The starting design is a 71-residue helical minibinder that rests its second and third helices against a largely helical face of its target, an SbtR-like transcriptional regulator C-terminal domain-containing protein from Actinomycetota.

The target sequence is: MENLSATVEDLLATQPPARALRTWFLRLADLIRIKHGLGDALNTATARDVIDATYAPVLGAIRRLLDAGEQAGELRPGLDESDVLLLMGCLWRVPAGTAGKAQADRLIDTVIHALRPA

The starting binder sequence is: SMSEAEKFLSKLSDEDKKLVEAFVELYIASKDEPFFRALAKKAVFTVMKKHGVDDEEEAEKILKELEELLQ

Predicted complex (target, then binder):
Amino acid sequence: MENLSATVEDLLATQPPARALRTWFLRLADLIRIKHGLGDALNTATARDVIDATYAPVLGAIRRLLDAGEQAGELRPGLDESDVLLLMGCLWRVPAGTAGKAQADRLIDTVIHALRPA
Amino acid sequence: SMSEAEKFLSKLSDEDKKLVEAFVELYIASKDEPFFRALAKKAVFTVMKKHGVDDEEEAEKILKELEELLQ
């Protein structure tokens, strides 16, 4: 838990909050996409237990980033961290390779733009 | 004789073994990224707990052996 908070704090110390959110999600997507076909393994009851156990720390990190963005005026108030996680789910569904990376960049920029204040 | 990690892996279905191996690989790949390293560890410990490894010291030993086995 302490290490999870420290990673987010490091990003916020070096980047504006909306940029930190972008960096964090691209990193998460790279690690979750798991080029080795973990997607098939995630359909088991054990995989659901793992998802449940890891869900809270992930939401906590997103909450911290969203709060920082709101305080800095970069993100709209009232954003729900579970909604943002669902929106960002597209990032680990893009194809491998250069085309998929370009698509992920476009998708996250679209989502971040939608999260900005009116 | 078999290590504790090999004994643990032998209890798992093929699907759960793939899951554990993938998260141990993430744990290895994330040695310099504390958030994702902690997340991978939590994932592996969740599987361990489901299979009767509840003791933290035992779980840490098994994880260390898994890391060595899969490097």

From the binder's third helix, Phe35, Phe36 and Leu39 reach a mostly nonpolar surface that includes target Leu4, Trp24, Leu28 and Val58. From the second helix, Asp16, Leu19 and Phe23 meet the stretch around target Thr46 and Val50. Salt bridges join binder Glu33 to target Arg27 and binder Lys50 to target Asp49. All structures and binding effects here are computed rather than measured, and may be mistaken. Each variant carries a mutation in the working design, meaning the best binder so far.

The first mutation, p.Phe35Ile, replaces a ring that touches target Leu4, Thr7, Trp24, Val58 and Ala61, at a position with a backbone hydrogen bond to Thr7. The predicted outcome is a loss of binding. No reliable bound arrangement emerges, but the shorter, branched isoleucine probably fills this hydrophobic pocket less completely.

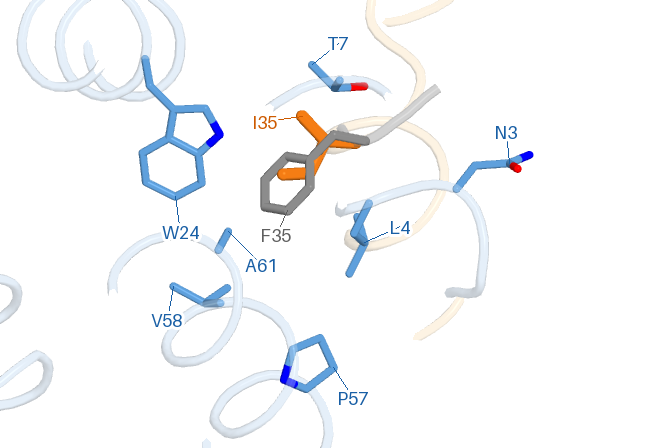
The site of p.Phe35Ile, with the old side chain in gray, the new one in orange, and target residues including Leu4, Trp24 and Val58 in blue. The close-ups each come from a single predicted structure, whose polar contacts are dashed; the text counts only contacts that most of the models share.

The mutation p.Ala43Gly removes a third-helix methyl group that only grazes target Val50 and Thr54. Computed affinity stands below that of the working design. The variant cannot be placed with certainty; since alanine makes so little contact, the cost may come from glycine's tendency to loosen helices.

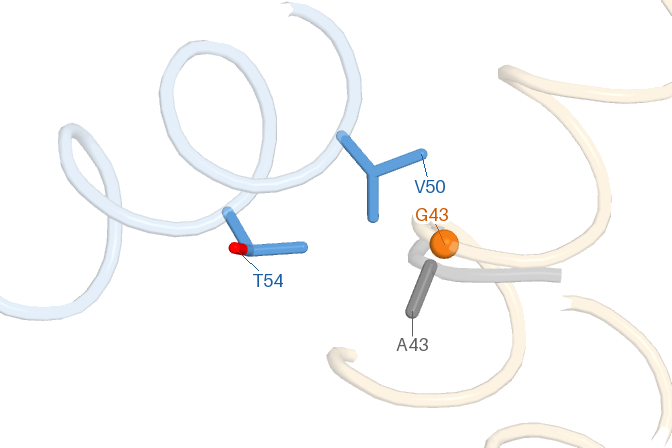
The mutation p.Ala43Gly beside target Val50 and Thr54.

One turn earlier, p.Leu39Trp changes a leucine lying against target Thr54 and Val58. All told, this variant is predicted to bind more weakly. Its contacts are unresolved, though the bulky indole may not fit a space that accommodates leucine.

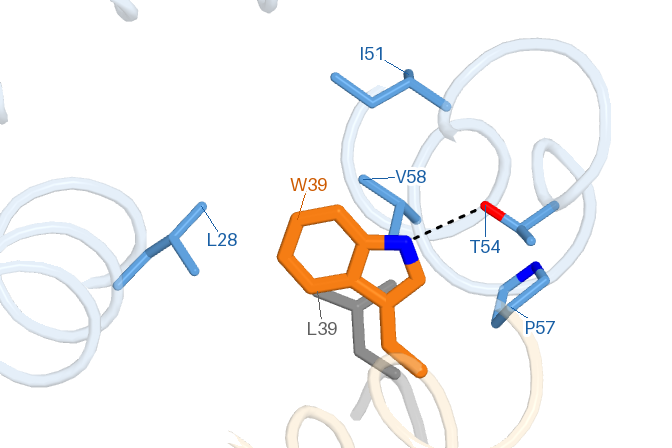
The mutation p.Leu39Trp among target Leu28, Ile51, Thr54, Pro57 and Val58.

In p.Phe35Leu, leucine replaces the ring seated among target Leu4, Trp24 and Val58. With it in place, the modelled binder plausibly holds the target less well. No dependable complex is obtained. As with isoleucine, hydrophobic character alone seems insufficient without the reach and flat face of a ring.

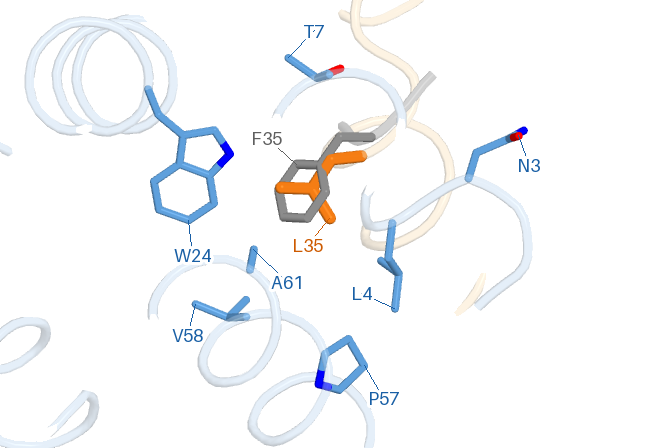
The mutation p.Phe35Leu near target Leu4, Thr7, Trp24 and Val58.

In the loop between the binder's two interface helices, p.Glu33Arg reverses the charge of the residue paired with target Arg27. The computed result is a loss of binding. The new geometry is uncertain, but exchanging a salt bridge for neighbouring positive charges is a likely cause.

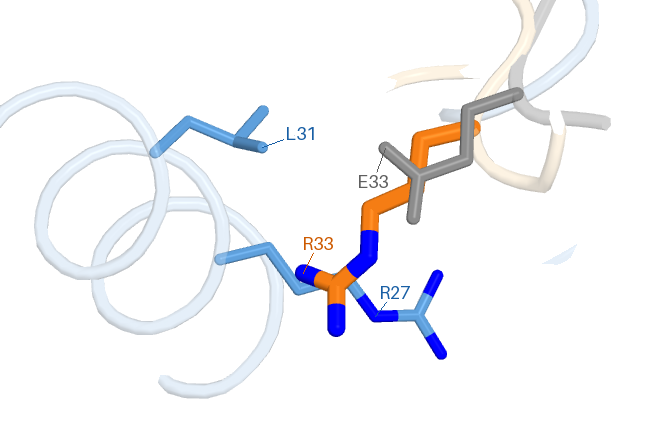
The mutation p.Glu33Arg beside target Arg27 and Leu31.

The mutation p.Phe36Asp puts a short acid in place of a ring that contacts target Arg27, Leu28 and Leu31. Predicted affinity falls far below that of the working design. The binder finds no well-defined position. Presumably the nearby arginine cannot compensate for losing the ring and bringing a charge up to the leucines.

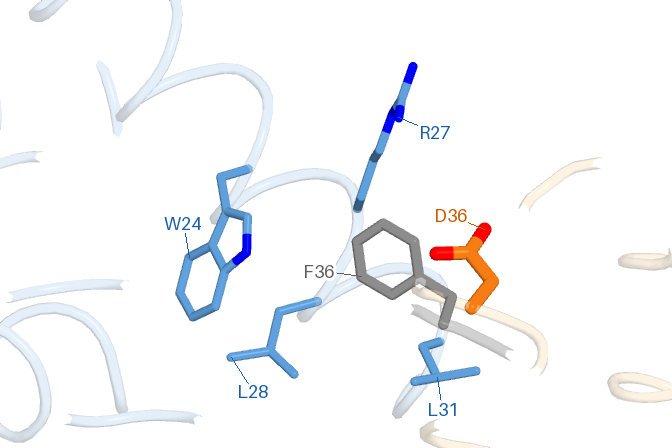
The mutation p.Phe36Asp with target Trp24, Arg27, Leu28 and Leu31.

On the second helix, p.Leu19Phe enlarges a side chain that rests on target Thr46 and Ala47. Overall, the variant is expected to bind more weakly. Its contacts cannot be assigned, although a rigid ring may be too large for this part of the interface.

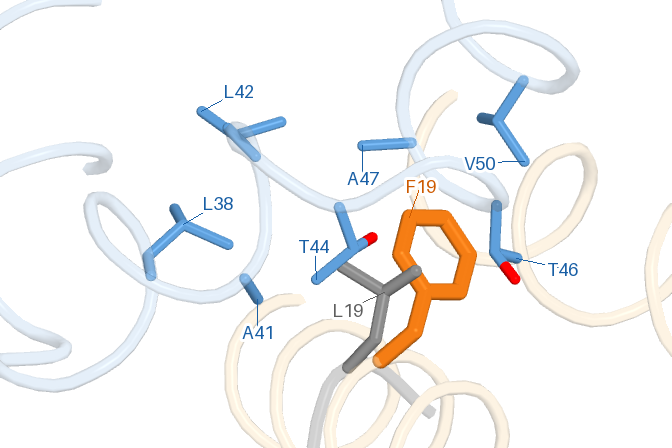
The mutation p.Leu19Phe near target Leu38, Leu42, Thr46 and Ala47.

The mutation p.Lys42Asn shortens and neutralises a third-helix residue lying along target Ala53 and Pro57. With asparagine there, the prediction suggests poorer binding. No trustworthy placement results. Lysine probably uses its hydrocarbon stem against these nonpolar residues, a role that a short polar amide fills poorly.

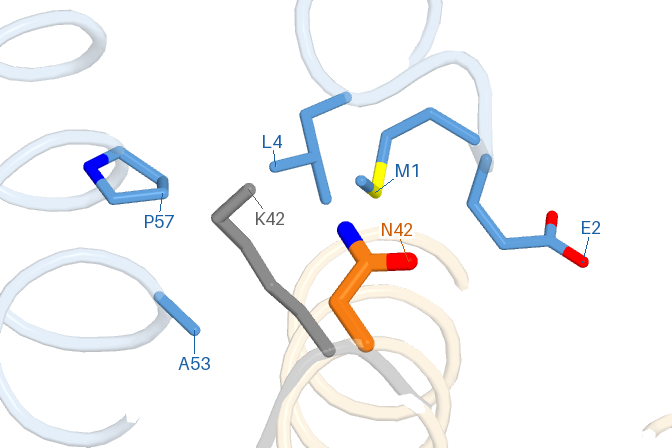
The mutation p.Lys42Asn near target Met1, Ala53 and Pro57.

With p.Phe35Tyr, a hydroxyl is added to the ring that meets target Trp24, Val58 and Ala61. The modelled outcome is a loss of binding. The bound structure is undetermined, but the hydroxyl may have to shed water without finding a hydrogen-bond partner in the pocket.

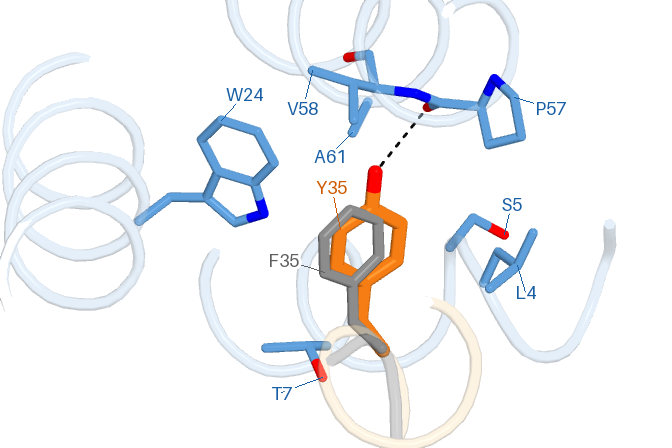
The mutation p.Phe35Tyr among target Leu4, Trp24, Val58 and Ala61.

The mutation p.Lys42Leu exchanges the lysine on target Ala53 and Pro57 for a branched hydrocarbon. Predicted affinity stands above that of the working design. Leu42 contacts target Met1 and Thr54 instead, and binder Glu25 comes to rest against target Lys35. Together with the asparagine result, this suggests that the position rewards nonpolar surface and does not need a charge. Leu42 is carried forward.

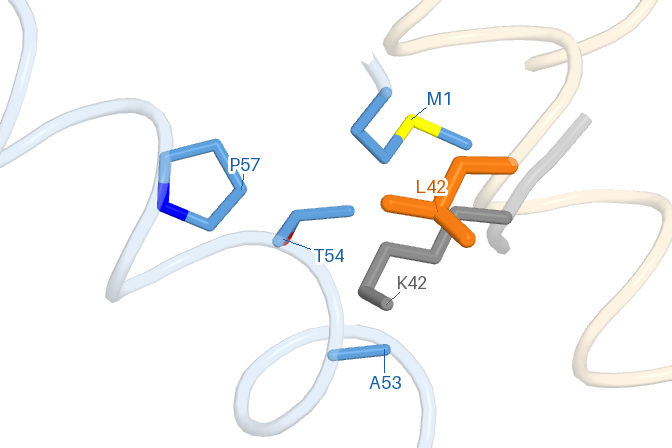
The mutation p.Lys42Leu with target Met1, Ala53, Thr54 and Pro57.

On this background, p.Phe35Val shrinks the residue held among target Leu4, Thr7, Trp24, Val58 and Ala61. All told, the variant is computed to bind far more weakly. It has no convincing bound arrangement. Valine probably leaves even more of the pocket empty than isoleucine or leucine does, and its branching near the backbone is poorly suited to a helix.

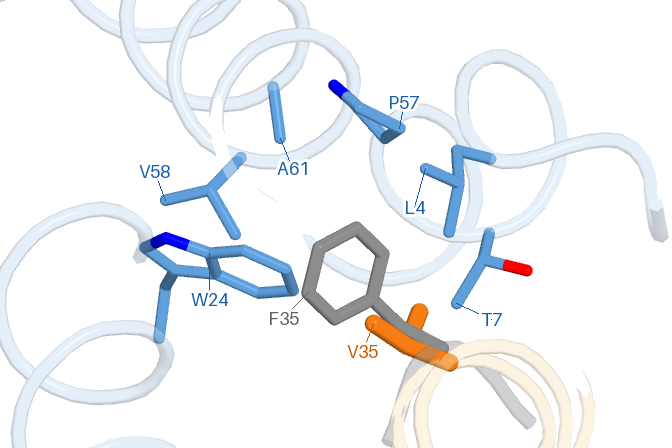
The mutation p.Phe35Val near target Leu4, Thr7, Trp24 and Val58.

The mutation p.Phe36Pro replaces the adjacent ring, which in the working design touches target Trp24 as well as Arg27, Leu28 and Leu31. With proline in place, the binder is expected to bind much worse. The interface cannot be reliably described. Proline lacks both the aromatic surface and a backbone amide hydrogen, so packing and local helix geometry may both suffer.

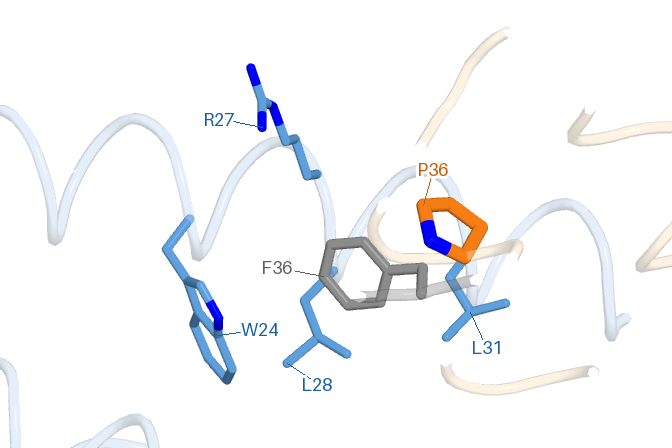
The mutation p.Phe36Pro beside target Trp24, Arg27, Leu28 and Leu31.

In p.Phe35Trp, an indole replaces the phenyl ring surrounded by target Leu4, Thr7, Trp24, Val58 and Ala61. The predicted outcome is a gain in binding. Trp35 keeps those neighbours, reaches target Val8 and forms a hydrogen bond to the backbone of target Leu4, while the backbone bond to Thr7 drops out. Binder Glu15 and Pro34 gain contact with target Ala41 and Thr7, respectively, whereas binder Glu25 parts from target Lys35 and binder Leu39 from target Val58. The larger ring probably fills the pocket better, and its NH offers a donor in a different place from tyrosine's hydroxyl. Trp35 joins Leu42 in the working design.

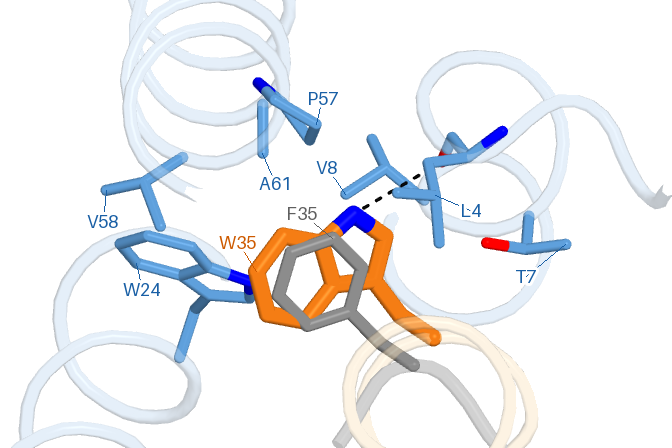
The mutation p.Phe35Trp among target Leu4, Thr7, Val8, Trp24 and Val58.

The mutation p.Leu19Asp introduces a carboxylate where leucine covers target Thr46 and Ala47. Modelled affinity lies far below that of the working design. No credible complex emerges; the likely penalty is lost nonpolar packing combined with partial burial of a charge.

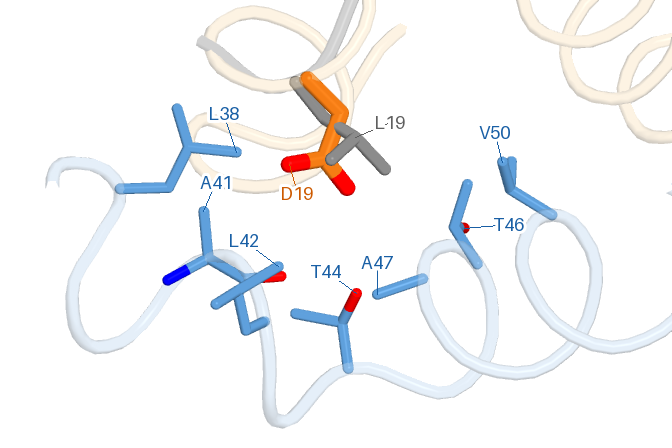
The p.Leu19Asp variant laid onto the earlier design's pose, near target Leu42, Thr46 and Ala47.

On the third helix, p.Ala38Phe adds a ring to a small residue touching target Leu4. On the whole, this variant is predicted to bind far more weakly. Phe38 reaches target Met1 and Pro57 as well as Leu4, while binder Phe23 gains target Leu38 and binder Leu39 regains target Val58. However, binder Glu15, Pro34 and Trp35 lose target Ala41, Thr7 and Val8, respectively. The ring may disturb the seating of Trp35, although these exchanges do not by themselves explain so large a loss.

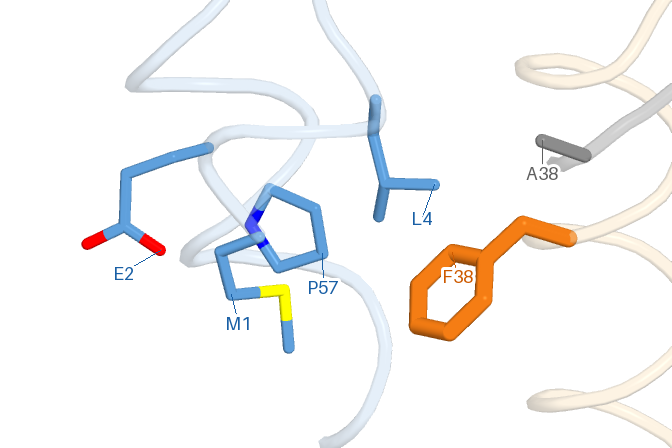
The mutation p.Ala38Phe with target Met1, Glu2, Leu4 and Pro57.

The mutation p.Leu19Phe is now made alongside Leu42 and Trp35, again replacing the leucine on target Thr46 and Ala47. With the ring in place, computed binding is much poorer. The binder's position is again unresolved. Taken with the aspartate variant, this suggests a site that needs a nonpolar side chain of moderate size.

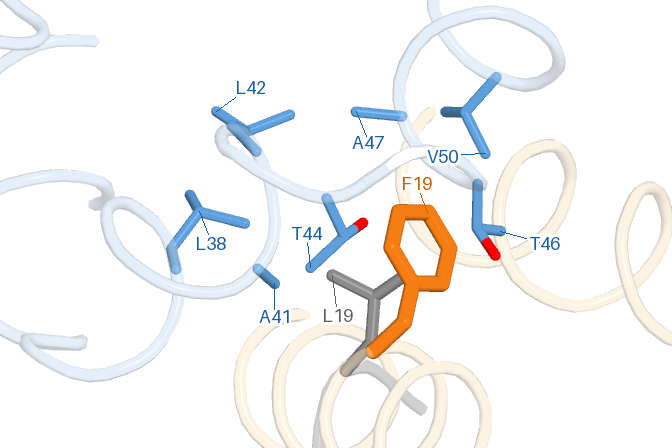
The mutation p.Leu19Phe beside target Ala41, Leu42, Thr46 and Ala47.

Further along the second helix, p.Ala22Phe enlarges an alanine that contacts target Leu38. The predicted outcome is no real change in binding. Phe22 touches target Ile32, Lys35, Leu38 and Trp92; binder Glu25 forms a salt bridge with target Lys35, and binder Leu39 recovers target Val58. Meanwhile, binder Pro34 loses target Thr7 and binder Trp35 loses target Val8. The gains and losses may cancel, and Ala22 is retained.

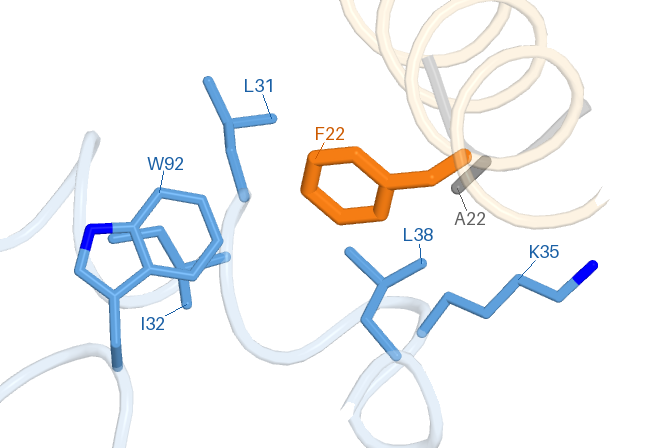
The mutation p.Ala22Phe among target Leu31, Ile32, Lys35, Leu38 and Trp92.

The mutation p.Ala43Gly is repeated in the current working design, where the alanine only brushes target Val50. Expected affinity stands far below that of the working design. No clear binding mode results. So slight a contact hardly accounts for the effect, which again points to a role for alanine in keeping the third helix ordered.

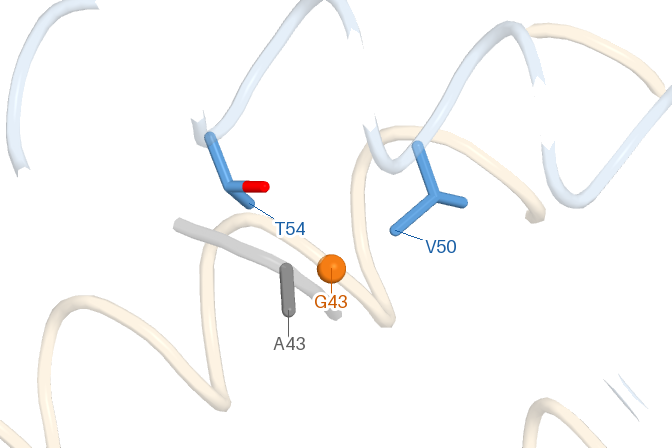
The mutation p.Ala43Gly near target Val50 and Thr54.

The mutation p.Ala29Glu places an acid at a second-helix position with no persistent target contact. All told, the variant is predicted to bind far more strongly. Glu29 makes only glancing contact with target Arg27, so direct contacts do not explain the size of the gain. Longer-range attraction to that arginine, which already pairs with binder Glu33, is one possibility. Glu29 is carried forward.

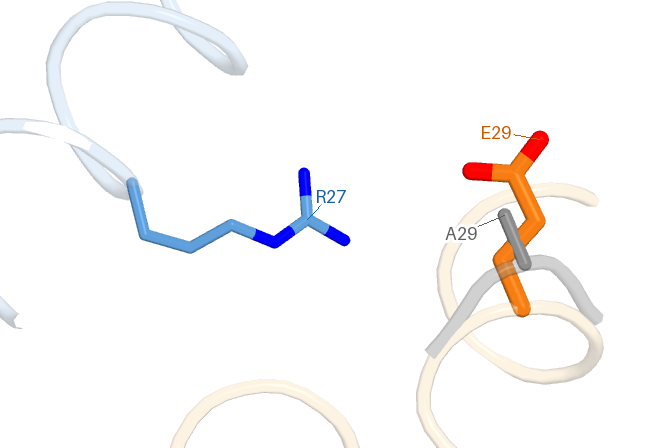
The mutation p.Ala29Glu beside target Arg27.

The best design overall therefore combines p.Ala29Glu, p.Phe35Trp and p.Lys42Leu, and is predicted to bind far better than the starting design. In its well-defined modelled interface, Trp35 retains target Val8 and shows the backbone hydrogen bond to target Thr7 rather than the bond to Leu4, while Leu42 rests on target Thr54.

Its sequence is: SMSEAEKFLSKLSDEDKKLVEAFVELYIESKDEPWFRALAKLAVFTVMKKHGVDDEEEAEKILKELEELLQ

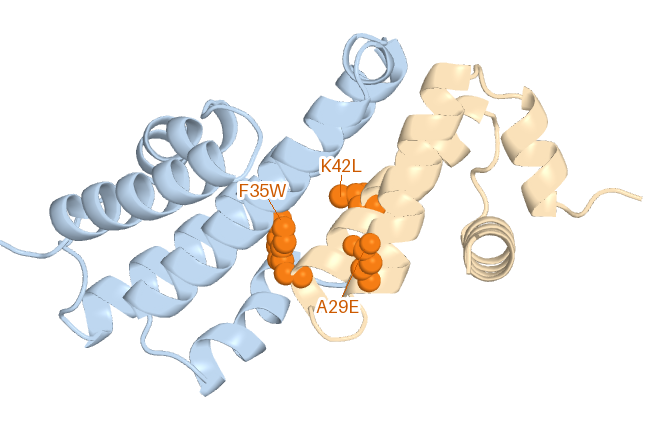
The whole final complex, with the target in pale blue, the binder in pale orange and the side chains that differ from the start as orange spheres.

Against this target, the predictions favor a binder anchored by adjacent aromatic residues. Position 35 does best with tryptophan in the pocket formed by target Leu4, Thr7, Val8, Trp24, Val58 and Ala61; phenylalanine comes next, while aliphatic residues and tyrosine are disfavored. Position 36 prefers phenylalanine, against target Trp24, Arg27 and Leu28, to either aspartate or proline. Around this anchor, leucine suits binder positions 19, 39 and 42, and alanine suits 38 and 43. Acidic residues are favored at binder positions 29 and 33, near target Arg27. The hydrogen bonding of binder Asp16 to target Thr46 and the salt bridge from binder Lys50 to target Asp49 also persist, although no variant tests them.

The same predictions argue against aromatic bulk at binder positions 19, 38 and 39, short polar side chains at 19 and 42, a positive charge at 33, and glycine at 43. Position 22 accepts a ring without a computed benefit, so added contact alone is a poor guide to what this surface favors.